How does a small helical binder hold a greasy surface that is edged with charge? The site considered here mixes nonpolar helices and strands with loops and arginines, and any polar group buried against it must make up for the water it loses. The target is a coenzyme Q-binding COQ10 START domain-containing protein from an Armatimonadota bacterium. All structures and outcomes here are computed, and none is measured in the lab.

Target sequence: MPRIRASIDIHAPIEHVYAFCTNPLNMPRIFPRDVTVEVMKEPVQPLQAGAEIVLRFQRGPVSCIWESLVTACEPLFLFEDIQVRGPMKRWLSRHYFEKITEGTRVLHVIDYQFHFGALGRICGLMAVDPILRGIFNHAHRATKEVCEQDWRAQESGAGR

Starting binder sequence: GLSKEEQKKINEEIVEAFRPVIKKALGGKDSPKVEKAVEELRKEIKENPEFRAFYLIYPYIKDQ

Co-folded model of the target and the binder:
Amino acid sequence: MPRIRASIDIHAPIEHVYAFCTNPLNMPRIFPRDVTVEVMKEPVQPLQAGAEIVLRFQRGPVSCIWESLVTACEPLFLFEDIQVRGPMKRWLSRHYFEKITEGTRVLHVIDYQFHFGALGRICGLMAVDPILRGIFNHAHRATKEVCEQDWRAQESGAGR
Amino acid sequence: GLSKEEQKKINEEIVEAFRPVIKKALGGKDSPKVEKAVEELRKEIKENPEFRAFYLIYPYIKDQ
């Protein structure tokens, strides 16, 4: 089964980083400008196992519904979700959180399988892997930038 | 939804975004094998509308 694994170091406390990464309302903030993300079903916060999250992604004339189920939620340590409806045959996403000297390390591990007939036989992991790696490289960079910006704004809010 | 012409345009944009990836997987040179794989992809996208989800993210594969 194909796996994406990425690690990012976010210069903010683990409580802030965890809250950011587990709030679906931040999803629109980390996608490229030409992809519209709408939260169709907003779960009660804080997220718990059993919560459902429904997103709509749109770029130009194309849209896609993605329904996720939170399967594990261990505050400050782990957030895990699966796709229950969407474009993937299988999708398991896990975020691990760890305190480090200058902030928080987030390890994001995605196990996935896509529906491919002849293309899957010919291209295998190489065709789908570059696409997903590209989008998640962007999302991880944006997560770091936006999460850190939000934290810096909170630190300086009393002085503005 | 989408008109037949819009679907064809979207499908072709996805196919062309995948072409370099397919070419690399098949030895890195243009060849009859590459064109056959590209045609198989075009057919799969046409028959499986869920593959249009790649239109959301295809700009990212151009950088590979």
């Amino acid at each position: 089964m194909p796996r994406i694994r990425a690690s990012i170091d976010i210069h903010a406390p683990i409580e802030h980083v965890y809250a950011f990464c587990t709030n679906p309302l931040n999803m629109p903030r980390i996608f490229p400008r030409d992809v519209t993300v709408e939260v169709m079903k907003e779960p009660v916060q804080p997220l718990q196992a059993g919560a459902e999250i429904v997103l709509r992604f749109q770029r130009g004339p194309v849209s896609c519904i993605w329904e996720s189920l939170v399967t594990a939620c261990e505050p400050l340590f782990l957030f895990e979700d699966i796709q229950v409806r969407g474009p993937m045959k299988r999708w398991l996403s896990r975020h691990y959180f760890e305190k480090i000297t200058e902030g928080t390390r987030v390890l994001h591990v995605i196990d996935y399988q896509f529906h491919f007939g002849a293309l899957g036989r010919i291209c295998g992991l190489m065709a789908v892997d570059p696409i997903l790696r590209g989008i998640f490289n962007h999302a991880h960079r944006a997560t770091k930038e936006v999460c850190e910006q939000d934290w810096r704004a909170q630190e300086s809010g009393a002085g503005r | 939804g989408l008109s037949k012409e819009e679907q064809k345009k979207i499908n072709e944009e996805i196919v062309e975004a995948f072409r370099p990836v397919i070419k690399k997987a098949l030895g890195g040179k243009d060849s009859p094998k590459v064109e056959k794989a590209v045609e198989e992809l075009r057919k799969e996208i046409k028959e499986n509308p869920e593959f249009r989800a790649f239109y959301l993210i295809y700009p990212y594969i151009k950088d590979q």

The binder has 64 residues and three helices. It is the first working design, and each variant is made from, and compared with, the working design of the moment.

## Variant 1: A25Y and L41I

Together, A25Y and L41I leave the prediction about level. In helix 1, the larger tyrosine turns a glancing contact with target M126 into real packing, while in helix 2 isoleucine meets target L119 just as leucine does. Binder Y55 loses its hold on target R59, so gains and losses may cancel. Neither substitution is kept.

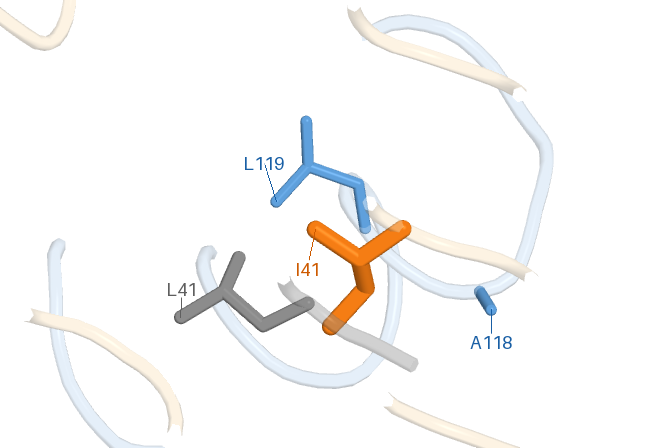
L41I beside target A118 and L119, with the old side chain gray, the new one orange and target residues blue. Only one of the repeated predictions is pictured each time, with dashes for its possible hydrogen bonds; some don't hold up in repeat predictions, and the text doesn't count them.

## Variant 2: Y55Q

Y55Q makes no clear difference to predicted binding. The tyrosine, in helix 3, lies against target R59 and V62 and makes a backbone hydrogen bond to R59. Glutamine retains only V62, but neighboring binder L56 reaches target C64, which may help compensate. The tyrosine stays.

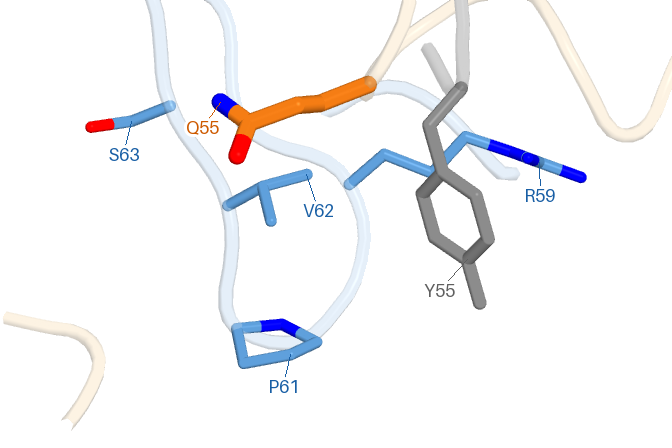
Y55Q with target R59, P61, V62 and S63.

## Variant 3: E50K and F51Y

The pair E50K and F51Y comes out ahead in the prediction. Both sit in helix 3, near a target loop. The glutamate has no steady partner, whereas lysine lies against target H115. At position 51, phenylalanine touches target F114, H115 and F116, and tyrosine only F114. The credit cannot be divided, and both enter the working design.

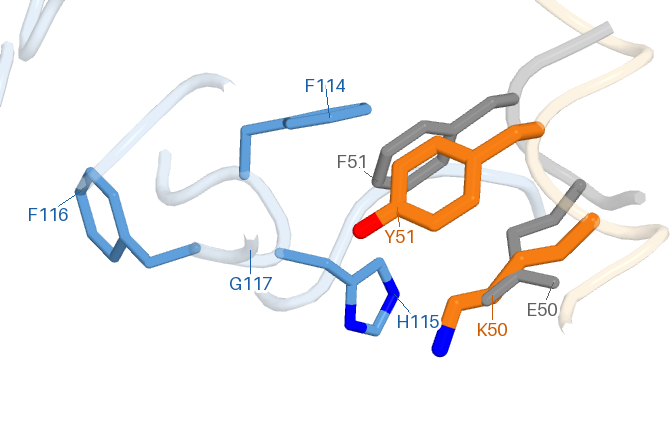
F51Y and E50K with target F114, H115, F116 and G117.

## Variant 4: E44V and Y58L

Combining E44V with Y58L scores far below the working design. Before the change, E44 in helix 2 rests against target G117 and A118 and hydrogen-bonds to the A118 backbone, while Y58 in helix 3 leans on target R59. The variant has no reliable modelled pose, so there are no new contacts to interpret. It is dropped.

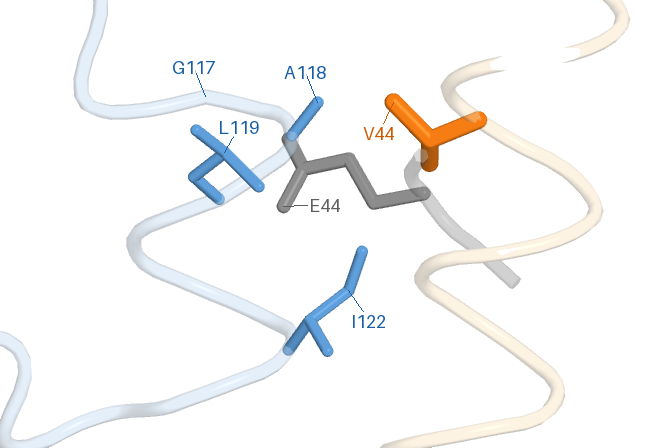
E44V with target G117, A118, L119 and I122.

## Variant 5: E40Q and E44V

E40Q with E44V is predicted to weaken binding greatly. Binder E40, in helix 2, forms a salt bridge with target R121, which neutral glutamine cannot reproduce. The complex cannot be placed with confidence, however, so that loss is only a possible cause. The pair is discarded.

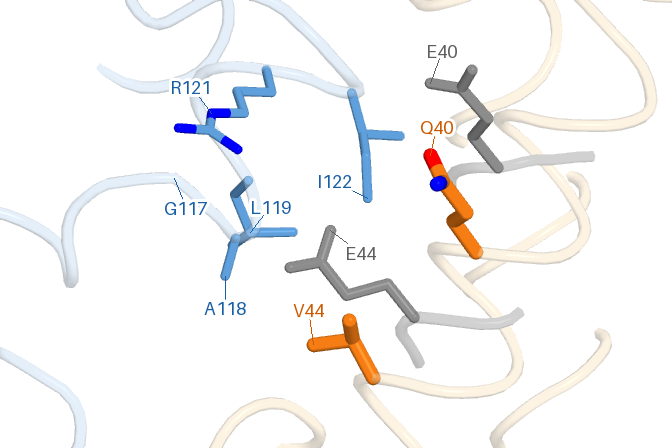
E44V and E40Q with target G117, A118, L119, R121 and I122.

## Variant 6: K33E and E44V

K33E plus E44V falls far behind in the prediction, again without a trustworthy pose, and is set aside. Binder K33, in helix 2, has no steady target contact to lose. Variants 4 to 6 share E44V, but none of them separates it from a second substitution.

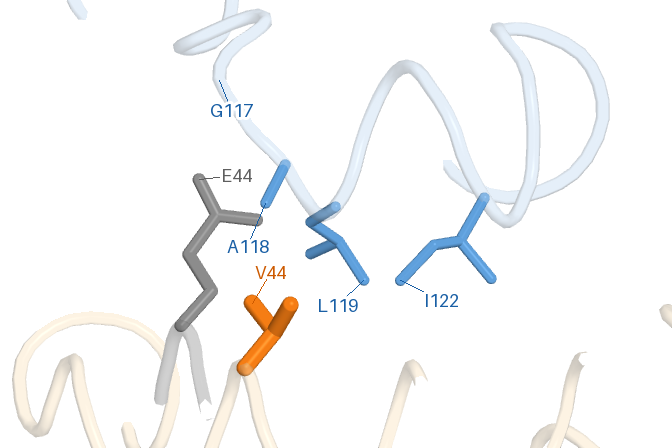
E44V near target G117, A118, L119 and I122.

## Variant 7: A37L and L56F

A37L and L56F together are computed to be unfavorable. Leucine at 37, in helix 2, meets target I122 as alanine does. Phenylalanine at 56, in helix 3, keeps the strand contacts with target F57, Q58, R59 and V62 and adds S63 and C64. Helix 1 also changes partners, suggesting that the added bulk shifts the fit. Neither is kept.

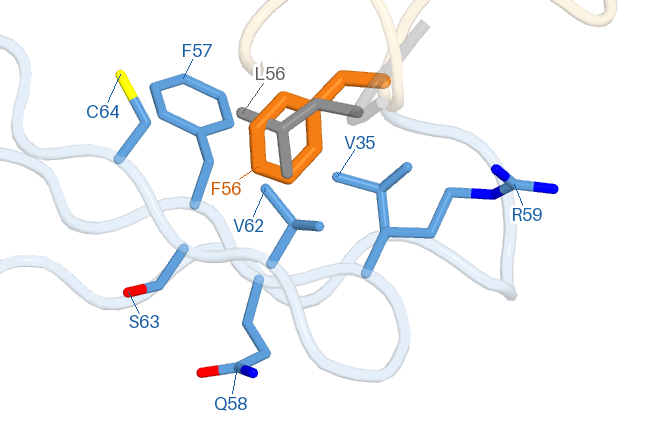
L56F with target V35, F57, Q58, R59, V62, S63 and C64.

## Variant 8: L2I and Y58L

L2I paired with Y58L is predicted to strengthen binding. In the binder's N-terminal loop, isoleucine adds target V62 to the existing contact with P61. Leucine at 58 only grazes target R59, and the salt bridge from binder E40 to target R121 disappears. Better nonpolar packing near the terminus is plausible, though not isolated. Both substitutions are carried forward.

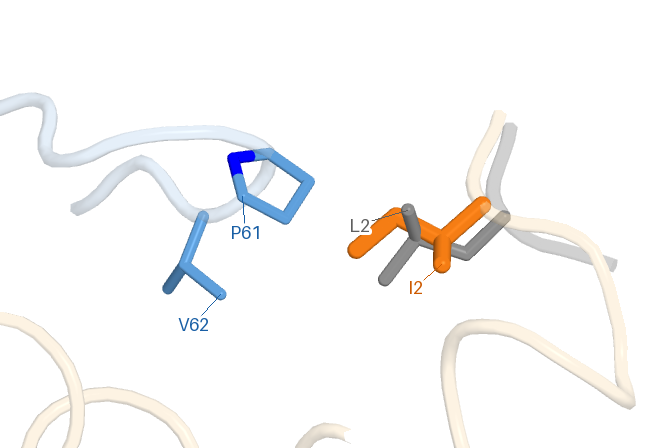
L2I with target P61 and V62.

## Variant 9: I22P and F54W

I22P with F54W is expected to hurt badly. Binder I22, in helix 1, only brushes target I122 and C123, while F54, in helix 3, nestles against target F114 and L119. No dependable pose emerges. Proline could disrupt the helix, or tryptophan could crowd the interface, and the pair is rejected.

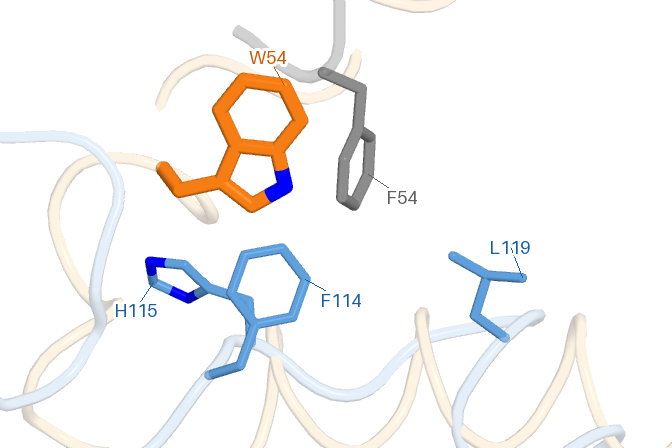
F54W, laid onto the earlier design's pose, with target F114, H115 and L119.

## Variant 10: F18N

F18N scores far below the working design. The phenylalanine projects from helix 1 onto target L119 and I131, and with asparagine the pose becomes uncertain. A small polar amide is probably a poor match for these hydrocarbon side chains, so the ring stays.

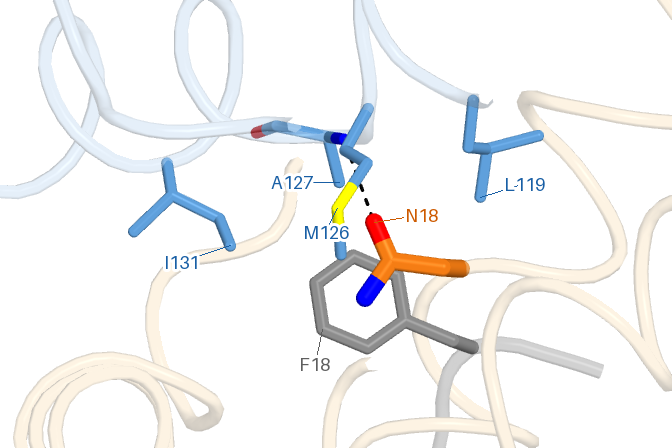
F18N with target L119, M126, A127 and I131.

## Variant 11: Y55F

Y55F comes out behind in the prediction and is not adopted. Phenylalanine preserves the backbone hydrogen bond to target R59 and the packing with R59 and V62, but loses target P61. Since glutamine is tolerated here in the starting design, a polar tip may matter, although the contacts show no partner for the hydroxyl.

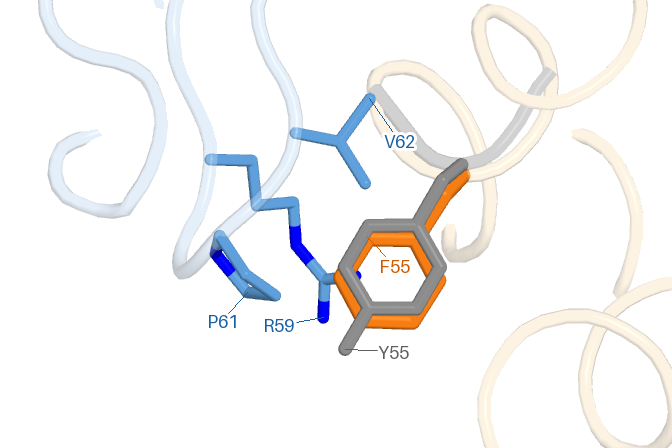
Y55F with target R59, P61 and V62.

## Variant 12: R52F and Q64R

R52F together with Q64R is predicted to weaken binding. Phenylalanine in helix 3 settles against target V62, which the arginine only skims. At the binder's C-terminus, glutamine touches target P130 and I131, but its replacement finds no steady partner. That loss may outweigh the gain, and neither change is retained.

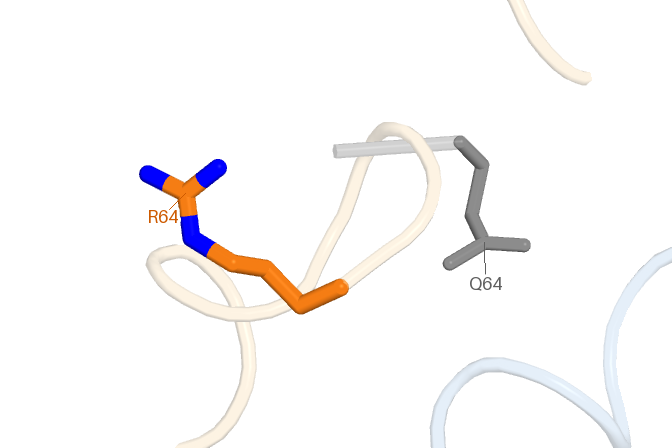
Q64R, with the old binder laid onto the new pose and no target residue close enough to draw.

## Variant 13: Y51P

Y51P is computed to be strongly unfavorable. The tyrosine's contact with target F114 vanishes, and proline makes no lasting contact in its place. Proline also lacks a backbone NH and may distort helix 3. The working design keeps Y51.

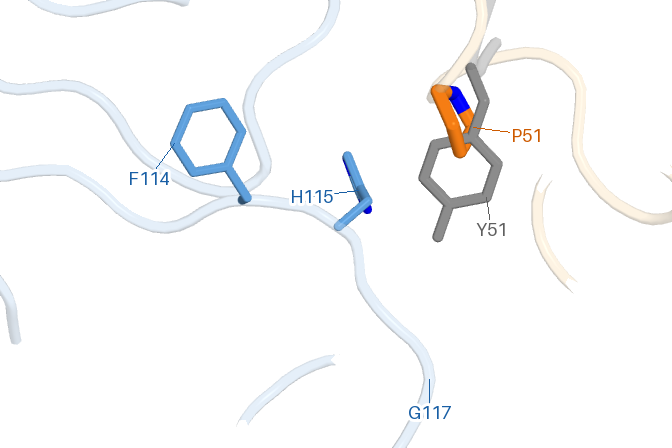
Y51P with target F114, H115 and G117.

## Variant 14: E44V

On its own, E44V comes out far ahead in the prediction and joins the working design. Valine gives up the hydrogen bond to target A118 and the contact with G117, and sits against A118 and L119. Binder F18 and V21 gain target M126, and binder I22 gains target L125. Replacing a charge beside this greasy loop probably allows a snugger fit, but only in some backgrounds. Variant 4 differs from this sequence only in having leucine at position 2, and the contacts do not explain so large a reversal.

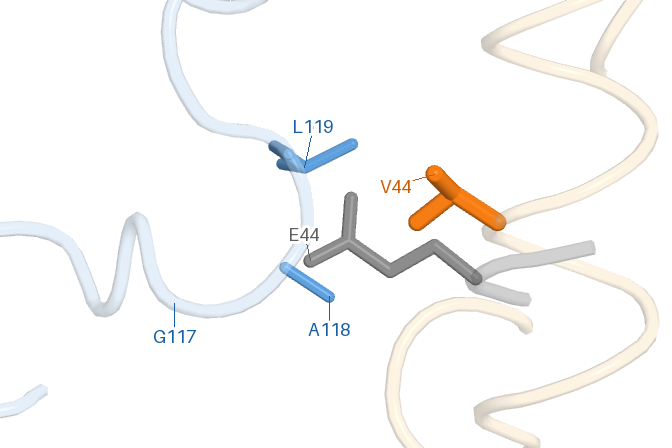
E44V with target G117, A118 and L119.

## Variant 15: Y51H and L56K

Y51H and L56K together score far lower, with no credible pose, and are discarded. In the working design, Y51 now lies against target F114 and L119 and hydrogen-bonds to the backbone of target H115, F116 and A118. The shorter histidine may not reach these partners, while lysine puts a positive charge where L56 meets target F57, R59 and V62. Either could be responsible.

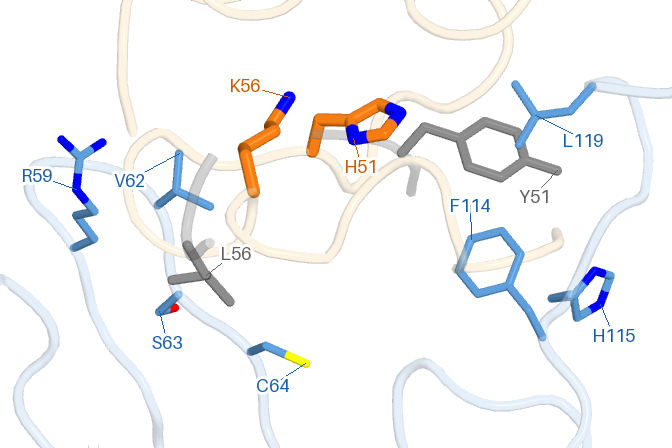
Y51H and L56K, laid onto the earlier design's pose, with target R59, V62, S63, C64, F114, H115 and L119.

## Variant 16: L58Q

L58Q is expected to hurt substantially and is not kept. Glutamine trades leucine's packing against target R59 for a hydrogen bond to it. Meanwhile binder Y51 loses its bonds to target F116 and A118, and binder I22 loses target L125. The new bond apparently does not repay the disturbance elsewhere.

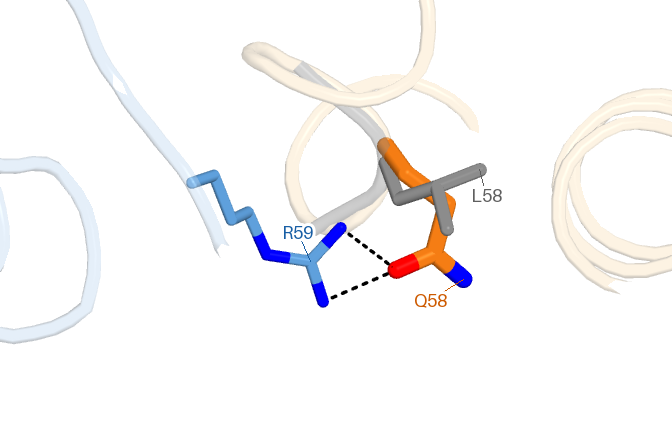
L58Q with target R59.

## The resulting design

The best design is variant 14, which carries L2I, E44V, E50K, F51Y and Y58L. It scores far above the start, with a confidently predicted interface.

Final binder sequence: GISKEEQKKINEEIVEAFRPVIKKALGGKDSPKVEKAVEELRKVIKENPKYRAFYLILPYIKDQ

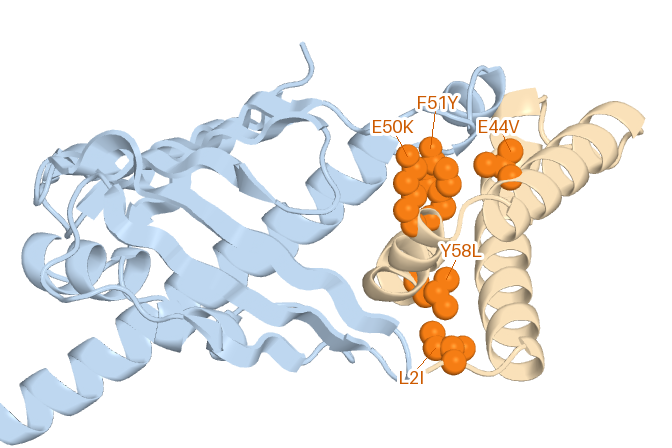
The final complex, with the target pale blue, the binder pale orange and side chains that differ from the start as orange spheres.

The predictions favor broad nonpolar coverage of the target's helical patch, with binder F18, V21, I22 and F54 spread across target L119, L125, M126, A127 and I131. At the target loop from F114 to L119, they favor tyrosine at binder position 51, offering both a ring and backbone hydrogen bonds, and valine at 44 once I2 and L58 are in place. Around target R59, P61 and V62, the preferred binder arrangement is Y55 with aliphatic side chains at 2, 56 and 58. Binder Y60 against target H138, and a salt bridge from binder D63 to target R33, complete the modelled interface, though neither position is varied.

The predictions argue against small or flexible polar residues at binder positions 18 and 58, proline at 51 and phenylalanine at 55. More tentatively, since these are seen only in pairs, they disfavor proline at 22, extra bulk at 54 or 56, and a charge at 56.